# Mutating a nanobody against a plant L18e/L15P-domain protein

The target was a ribosomal protein L18e/L15P domain-containing protein from Pentapetalae, possibly a single domain of it.

Target sequence: MRYVLRVFVSAKHMTAKVVEGNNGREVASASSVEHALRSAFEWGKGCDARAAASVGEVLAMRLKTEAPEVGVGGGVHLNVEKEIKKKSVDNGDKVWTVVNALRKRGIKVFVTDDHS

Starting nanobody: EVKLVESGGGLVQPGGSLRLSCAASGRTFGLIIMGWYRQTPGKQRDLVAGILPSGIAGYGDSVKGRFTISRDNTKNTVYLQMNSLKPEDTAVYYCAAADIRRLSEDGFPYWGQGTQVTVSS

The site was largely helical, with nonpolar target residues such as A36, A40, F41 and M61 lying among charged ones such as R50, E57 and R62. Numbering runs sequentially along each chain and follows no antibody scheme. All structures and binding effects here were predicted by computation, not measured.

## Round 1: L52->F

L52->F in CDR2 was predicted to be strongly deleterious. The leucine had packed against target F41, S54 and E57, whereas the mutant could not be placed reliably. A rigid ring was probably too bulky for that space.

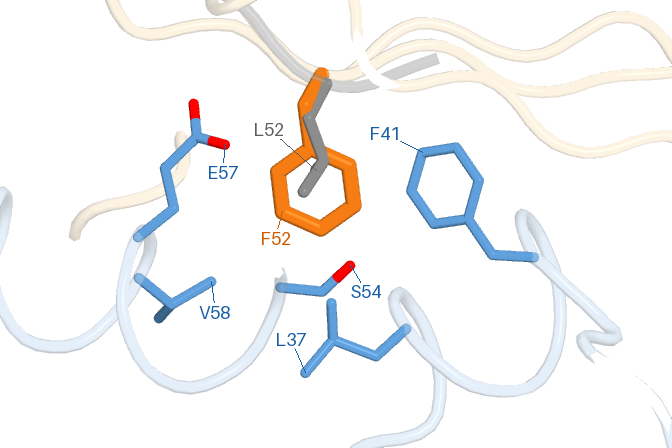
L52->F, with the old side chain gray, the new one orange, and target residues including F41, S54 and E57 blue. In every panel, a dashed line is a polar contact in that particular model; only those that persist from model to model count as bonds in the text.

## Round 2: I33->E, G58->S, F108->A

Together, I33->E, G58->S and F108->A underperformed badly in silico. No dependable complex emerged. Alanine removed the ring that had rested on target S39 and A40, and glutamate may have brought charge too near the target's nonpolar A36 and L37.

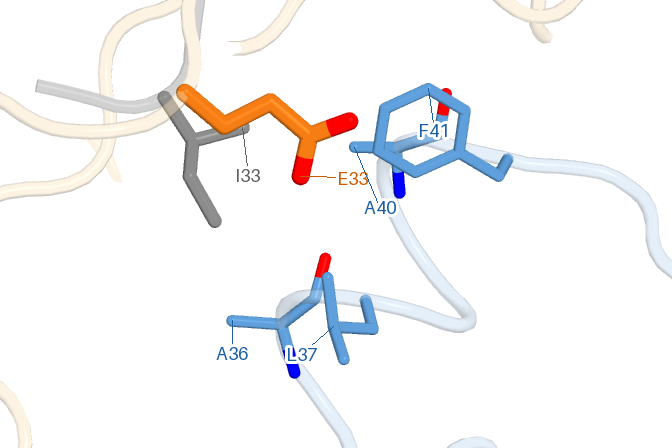
I33->E, overlaid on the earlier pose, near target A36, L37 and A40.

## Round 3: S54->Y

S54->Y was predicted to be neutral and was not kept. The serine's hydrogen bonds to target E57 gave way to tyrosine packing against target E57, M61 and R105, apparently an even trade.

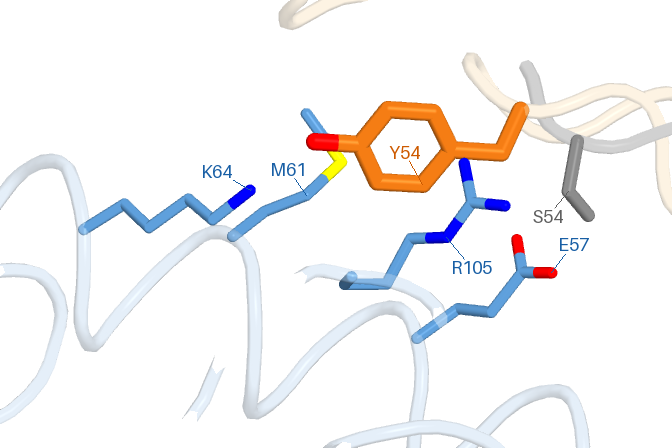
S54->Y beside target E57, M61 and R105.

## Round 4: G50->V

With G50->V, the modelled interaction got stronger, and this became the parent sequence. Glycine had only grazed target A40 and F41; valine packed against A40, while binder I56 gained contact with target F41 and S54. Filling this nonpolar gap seemingly outweighed the loss of hydrogen bonds from binder Y37 and G107.

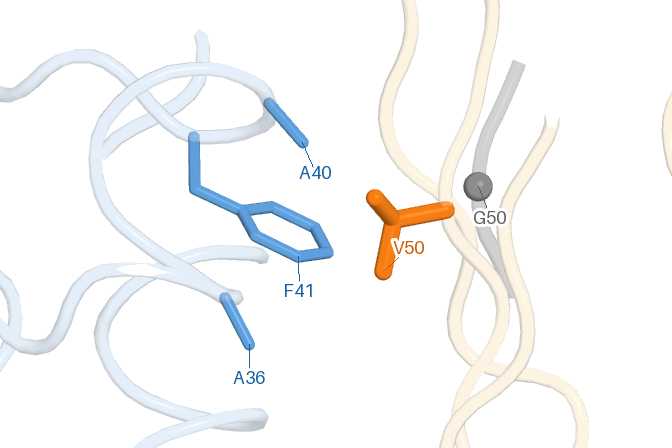
G50->V facing target A36, A40 and F41.

## Round 5: G30->E, L52->I, G58->K

Combining G30->E, L52->I and G58->K weakened the modelled interaction. The lysine formed a salt bridge with target E42, but isoleucine lacked leucine's contact with target E57, and binder L47 lost its packing on target S39 and A40. The new charge pair may not have repaid those losses.

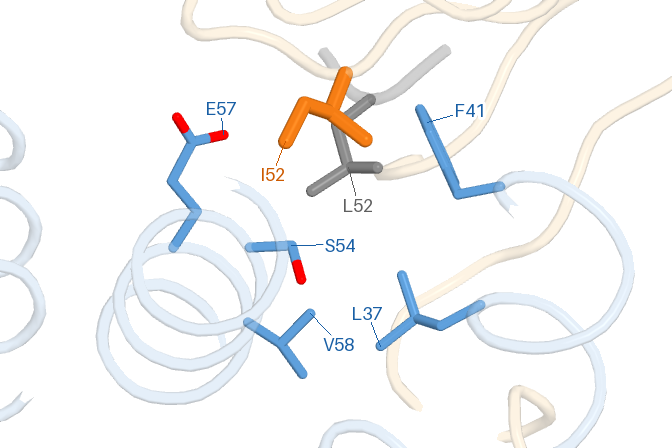
L52->I among target F41, S54 and E57.

## Round 6: I33->W, L52->N, I56->M

The variant carrying I33->W, L52->N and I56->M fell far below the parent sequence in silico. Its placement was uncertain. Binder L52 and I56 had both covered target F41, so disturbing that nonpolar cluster was a plausible cause, as was tryptophan's bulk.

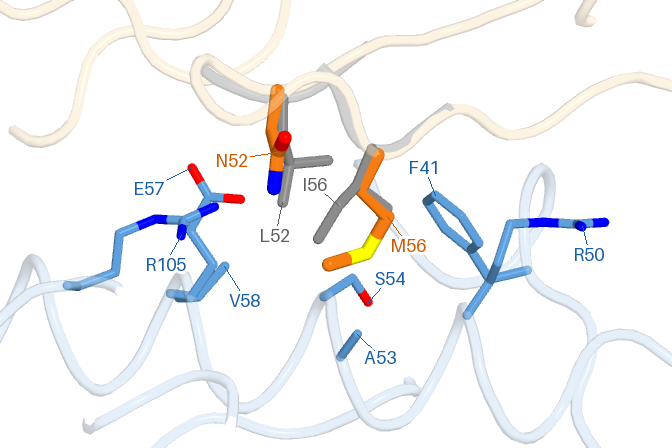
I56->M and L52->N, overlaid on the earlier pose, near target F41, A53 and S54.

## Round 7: V50->G, G58->N, E105->D

V50->G, G58->N and E105->D were jointly predicted to be deleterious. The asparagine hydrogen-bonded to target R50 and the F41 backbone, but the valine's packing on target A40 disappeared, along with the contacts binder I56 had gained in round 4. The reversion was the likeliest cause.

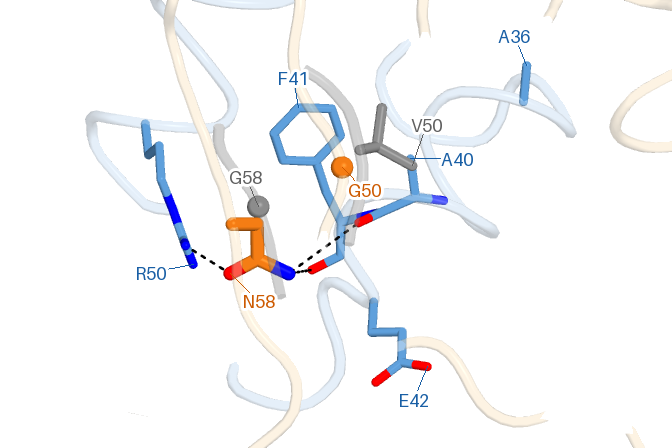
G58->N and V50->G near target A40, F41 and R50.

## Round 8: Y59->I, R101->L, F108->S

The modelled interaction got much weaker with Y59->I, R101->L and F108->S. Although the new leucine lay against target R62 and T65, serine made no lasting contact, and target A36 lost its packing with both binder F108 and L103. Uncovering that patch may have been costly.

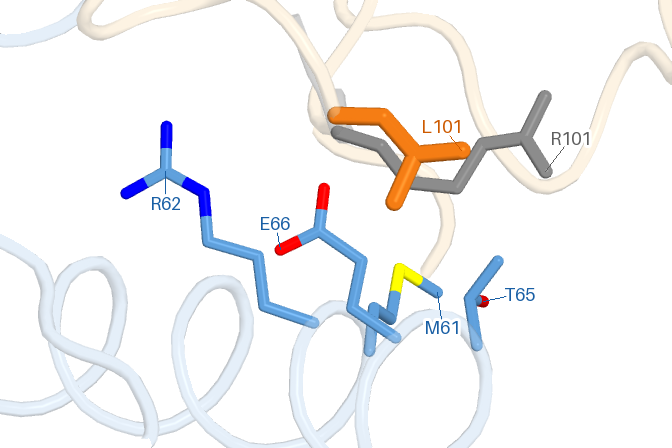
R101->L beside target R62 and T65.

## Round 9: S54->F, G58->Y, E105->G

S54->F, G58->Y and E105->G together underperformed severely in silico. Phenylalanine could not supply serine's side-chain hydrogen bond to target E57, but tyrosine had been tolerated there. With no trustworthy structure, the cause stayed unresolved.

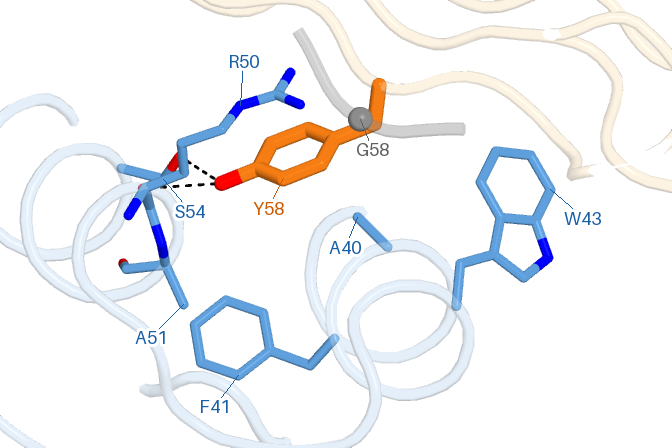
G58->Y near target F41, W43 and R50.

## Round 10: L52->M, G58->N, S104->G

The combination of L52->M, G58->N and S104->G outperformed the parent sequence in silico and replaced it. Flexible methionine preserved the packing on target F41, S54 and E57. Asparagine, now with binder V50 present, lay against target F41 and hydrogen-bonded to target R50 and the A40 backbone. The new glycine only skimmed the surface, and framework Y37 gained a hydrogen bond to target S39. The asparagine offered the clearest explanation, though it was never tested alone.

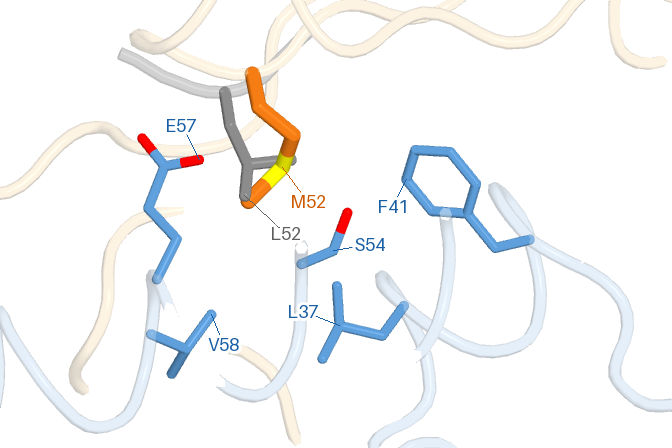
L52->M among target F41, S54 and E57.

## Round 11: E105->T

E105->T made the modelled interaction weaker. Threonine gained a backbone hydrogen bond to target H35, but binder L103 lost its own to that residue, and binder P53 lost contact with target E57. Since the glutamate had hardly engaged the target, the effect may have come through CDR3's shape.

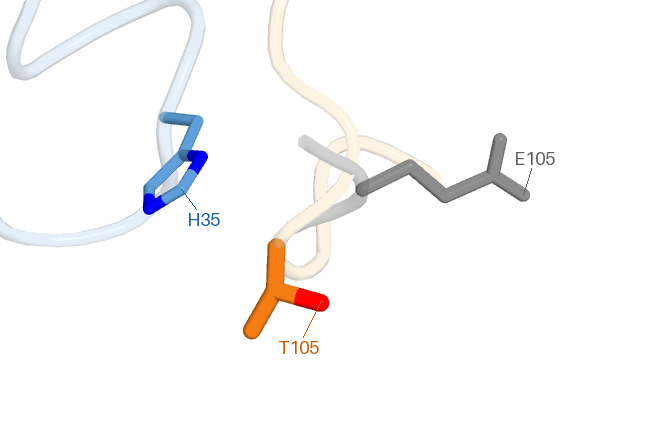
E105->T beside target H35.

## Round 12: I33->L, M52->Q, I100->L

I33->L, M52->Q and I100->L were predicted to be highly deleterious as a set. Glutamine added a hydrogen bond to target S54 but put a polar amide against target F41. Leucine at binder position 100 still reached target M61, yet lost isoleucine's packing on R62 and T65. Either change could have contributed.

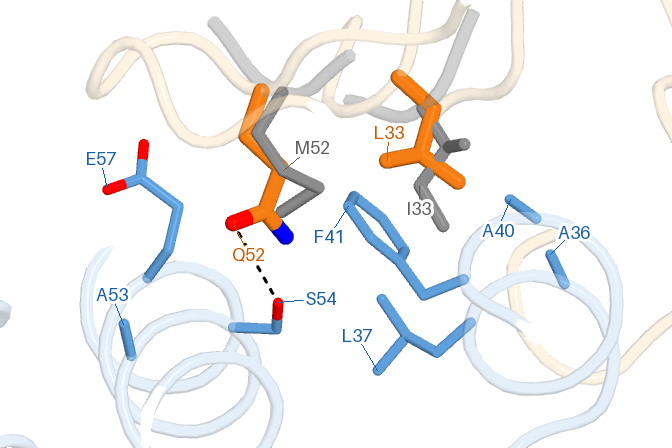
M52->Q and I33->L near target A36, F41 and S54.

## Round 13: G30->L, P53->N, D106->E

G30->L, P53->N and D106->E strengthened the modelled interaction, and all were carried forward. Leucine gave CDR1 a nonpolar contact with target M61 where glycine had made no steady one. Asparagine hydrogen-bonded to target R105 and, through its backbone, to target E57, plausibly using the amide hydrogen that proline lacks. Binder position 106 remained peripheral.

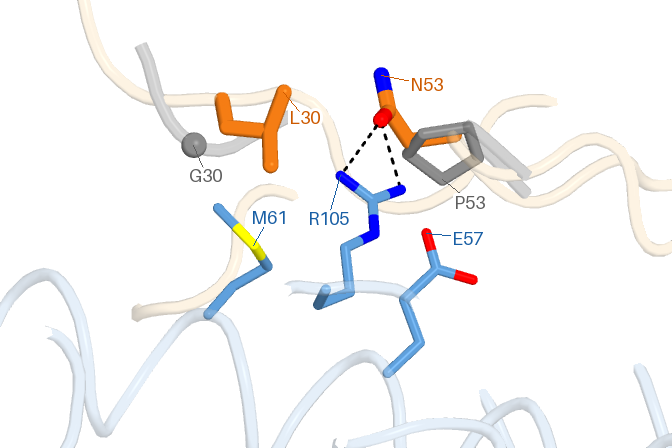
P53->N and G30->L beside target E57, M61 and R105.

## Round 14: S54->A, L103->D, E105->Y

With S54->A, L103->D and E105->Y, the design underperformed by a wide margin in silico. Binder L103 had nestled among target E34, A36, L37 and V58, with a backbone hydrogen bond to A36. Aspartate lost all of this, as expected for a charge facing a mostly nonpolar patch beside a glutamate. Alanine also removed a side-chain hydrogen bond to target E57.

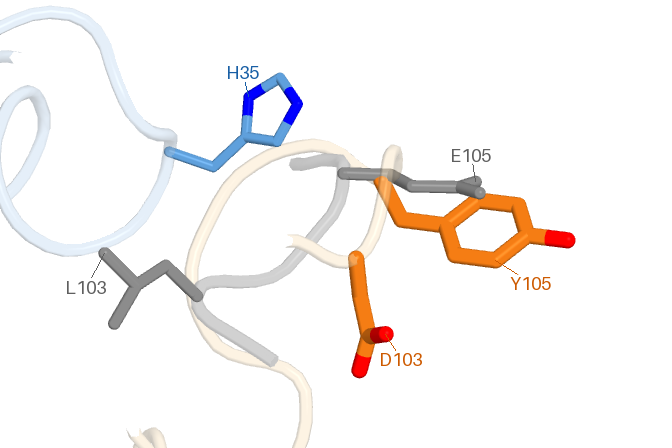
L103->D and E105->Y near target H35, with the old binder overlaid on the new pose.

## Round 15: N58->R, L103->T, G107->R

A much weaker modelled interaction followed N58->R, L103->T and G107->R. Binder R58 formed a salt bridge with target E42 but gave up the bond to target R50. Threonine hydrogen-bonded to target E34 and R62 but no longer reached L37 or V58. New polar contacts apparently could not replace what was lost.

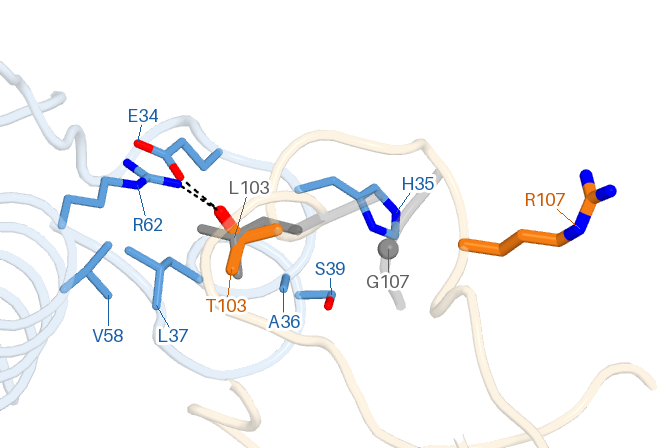
L103->T and G107->R near target E34, H35, A36 and R62.

## Round 16: S54->V, R101->Q, E105->K

S54->V, R101->Q and E105->K were predicted to be deleterious in combination. Valine touched target E57 without serine's hydrogen bonds, and binder N53 lost its bond to target R105. Contacts at the other mutated positions were unchanged, which pointed toward this CDR2 network.

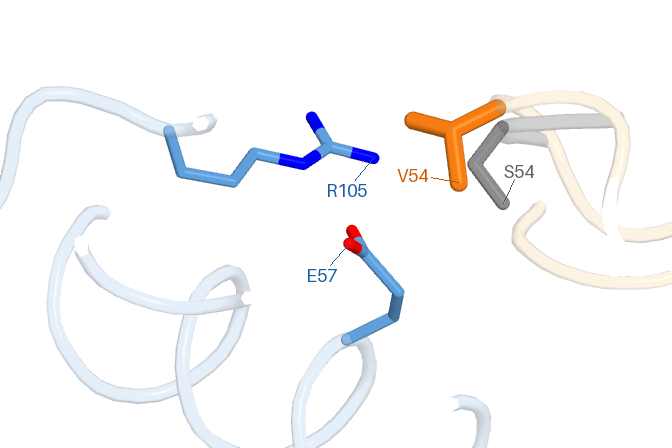
S54->V beside target E57 and R105.

## The final design

The best design came from round 13 and far outperformed the start in silico. It carried G30->L, G50->V, L52->M, P53->N, G58->N, S104->G and D106->E.

Final sequence: EVKLVESGGGLVQPGGSLRLSCAASGRTFLLIIMGWYRQTPGKQRDLVAVIMNSGIANYGDSVKGRFTISRDNTKNTVYLQMNSLKPEDTAVYYCAAADIRRLGEEGFPYWGQGTQVTVSS

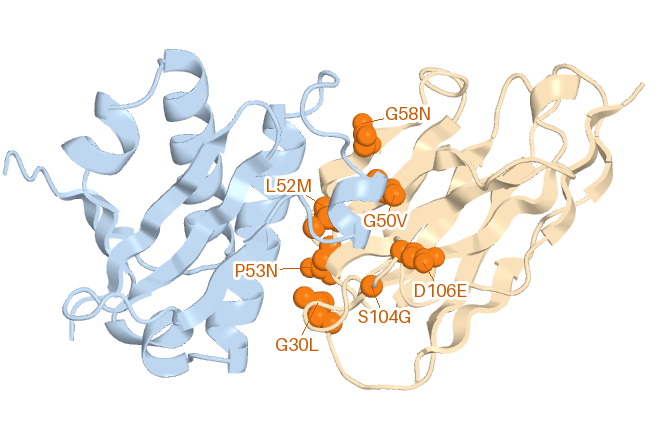
The final complex, with the target pale blue, the binder pale orange and the mutated side chains as orange spheres.

## What this target wants from a binder

The predictions favored nonpolar CDR2 side chains over target A40 and F41: valine at 50, the only gain isolated by a single mutation, methionine or leucine at 52, and isoleucine at 56. Around them, they favored small hydrogen-bonding residues, with binder N53 and S54 facing target E57 and binder N58 reaching target R50. Tyrosine was also tolerated at binder position 54.

Elsewhere, the preferred design covered the target's A36 patch with binder L103 and F108, and target M61 with binder L30 and I100.

The predictions argued against phenylalanine at binder position 52 and threonine at 105. Less certainly, because the mutations came in groups, they disfavored polar residues at 52 or 103 and small ones at 108. Neither variant that gained a salt bridge to target E42 improved in silico, suggesting that existing nonpolar packing should be preserved before charge pairs are added.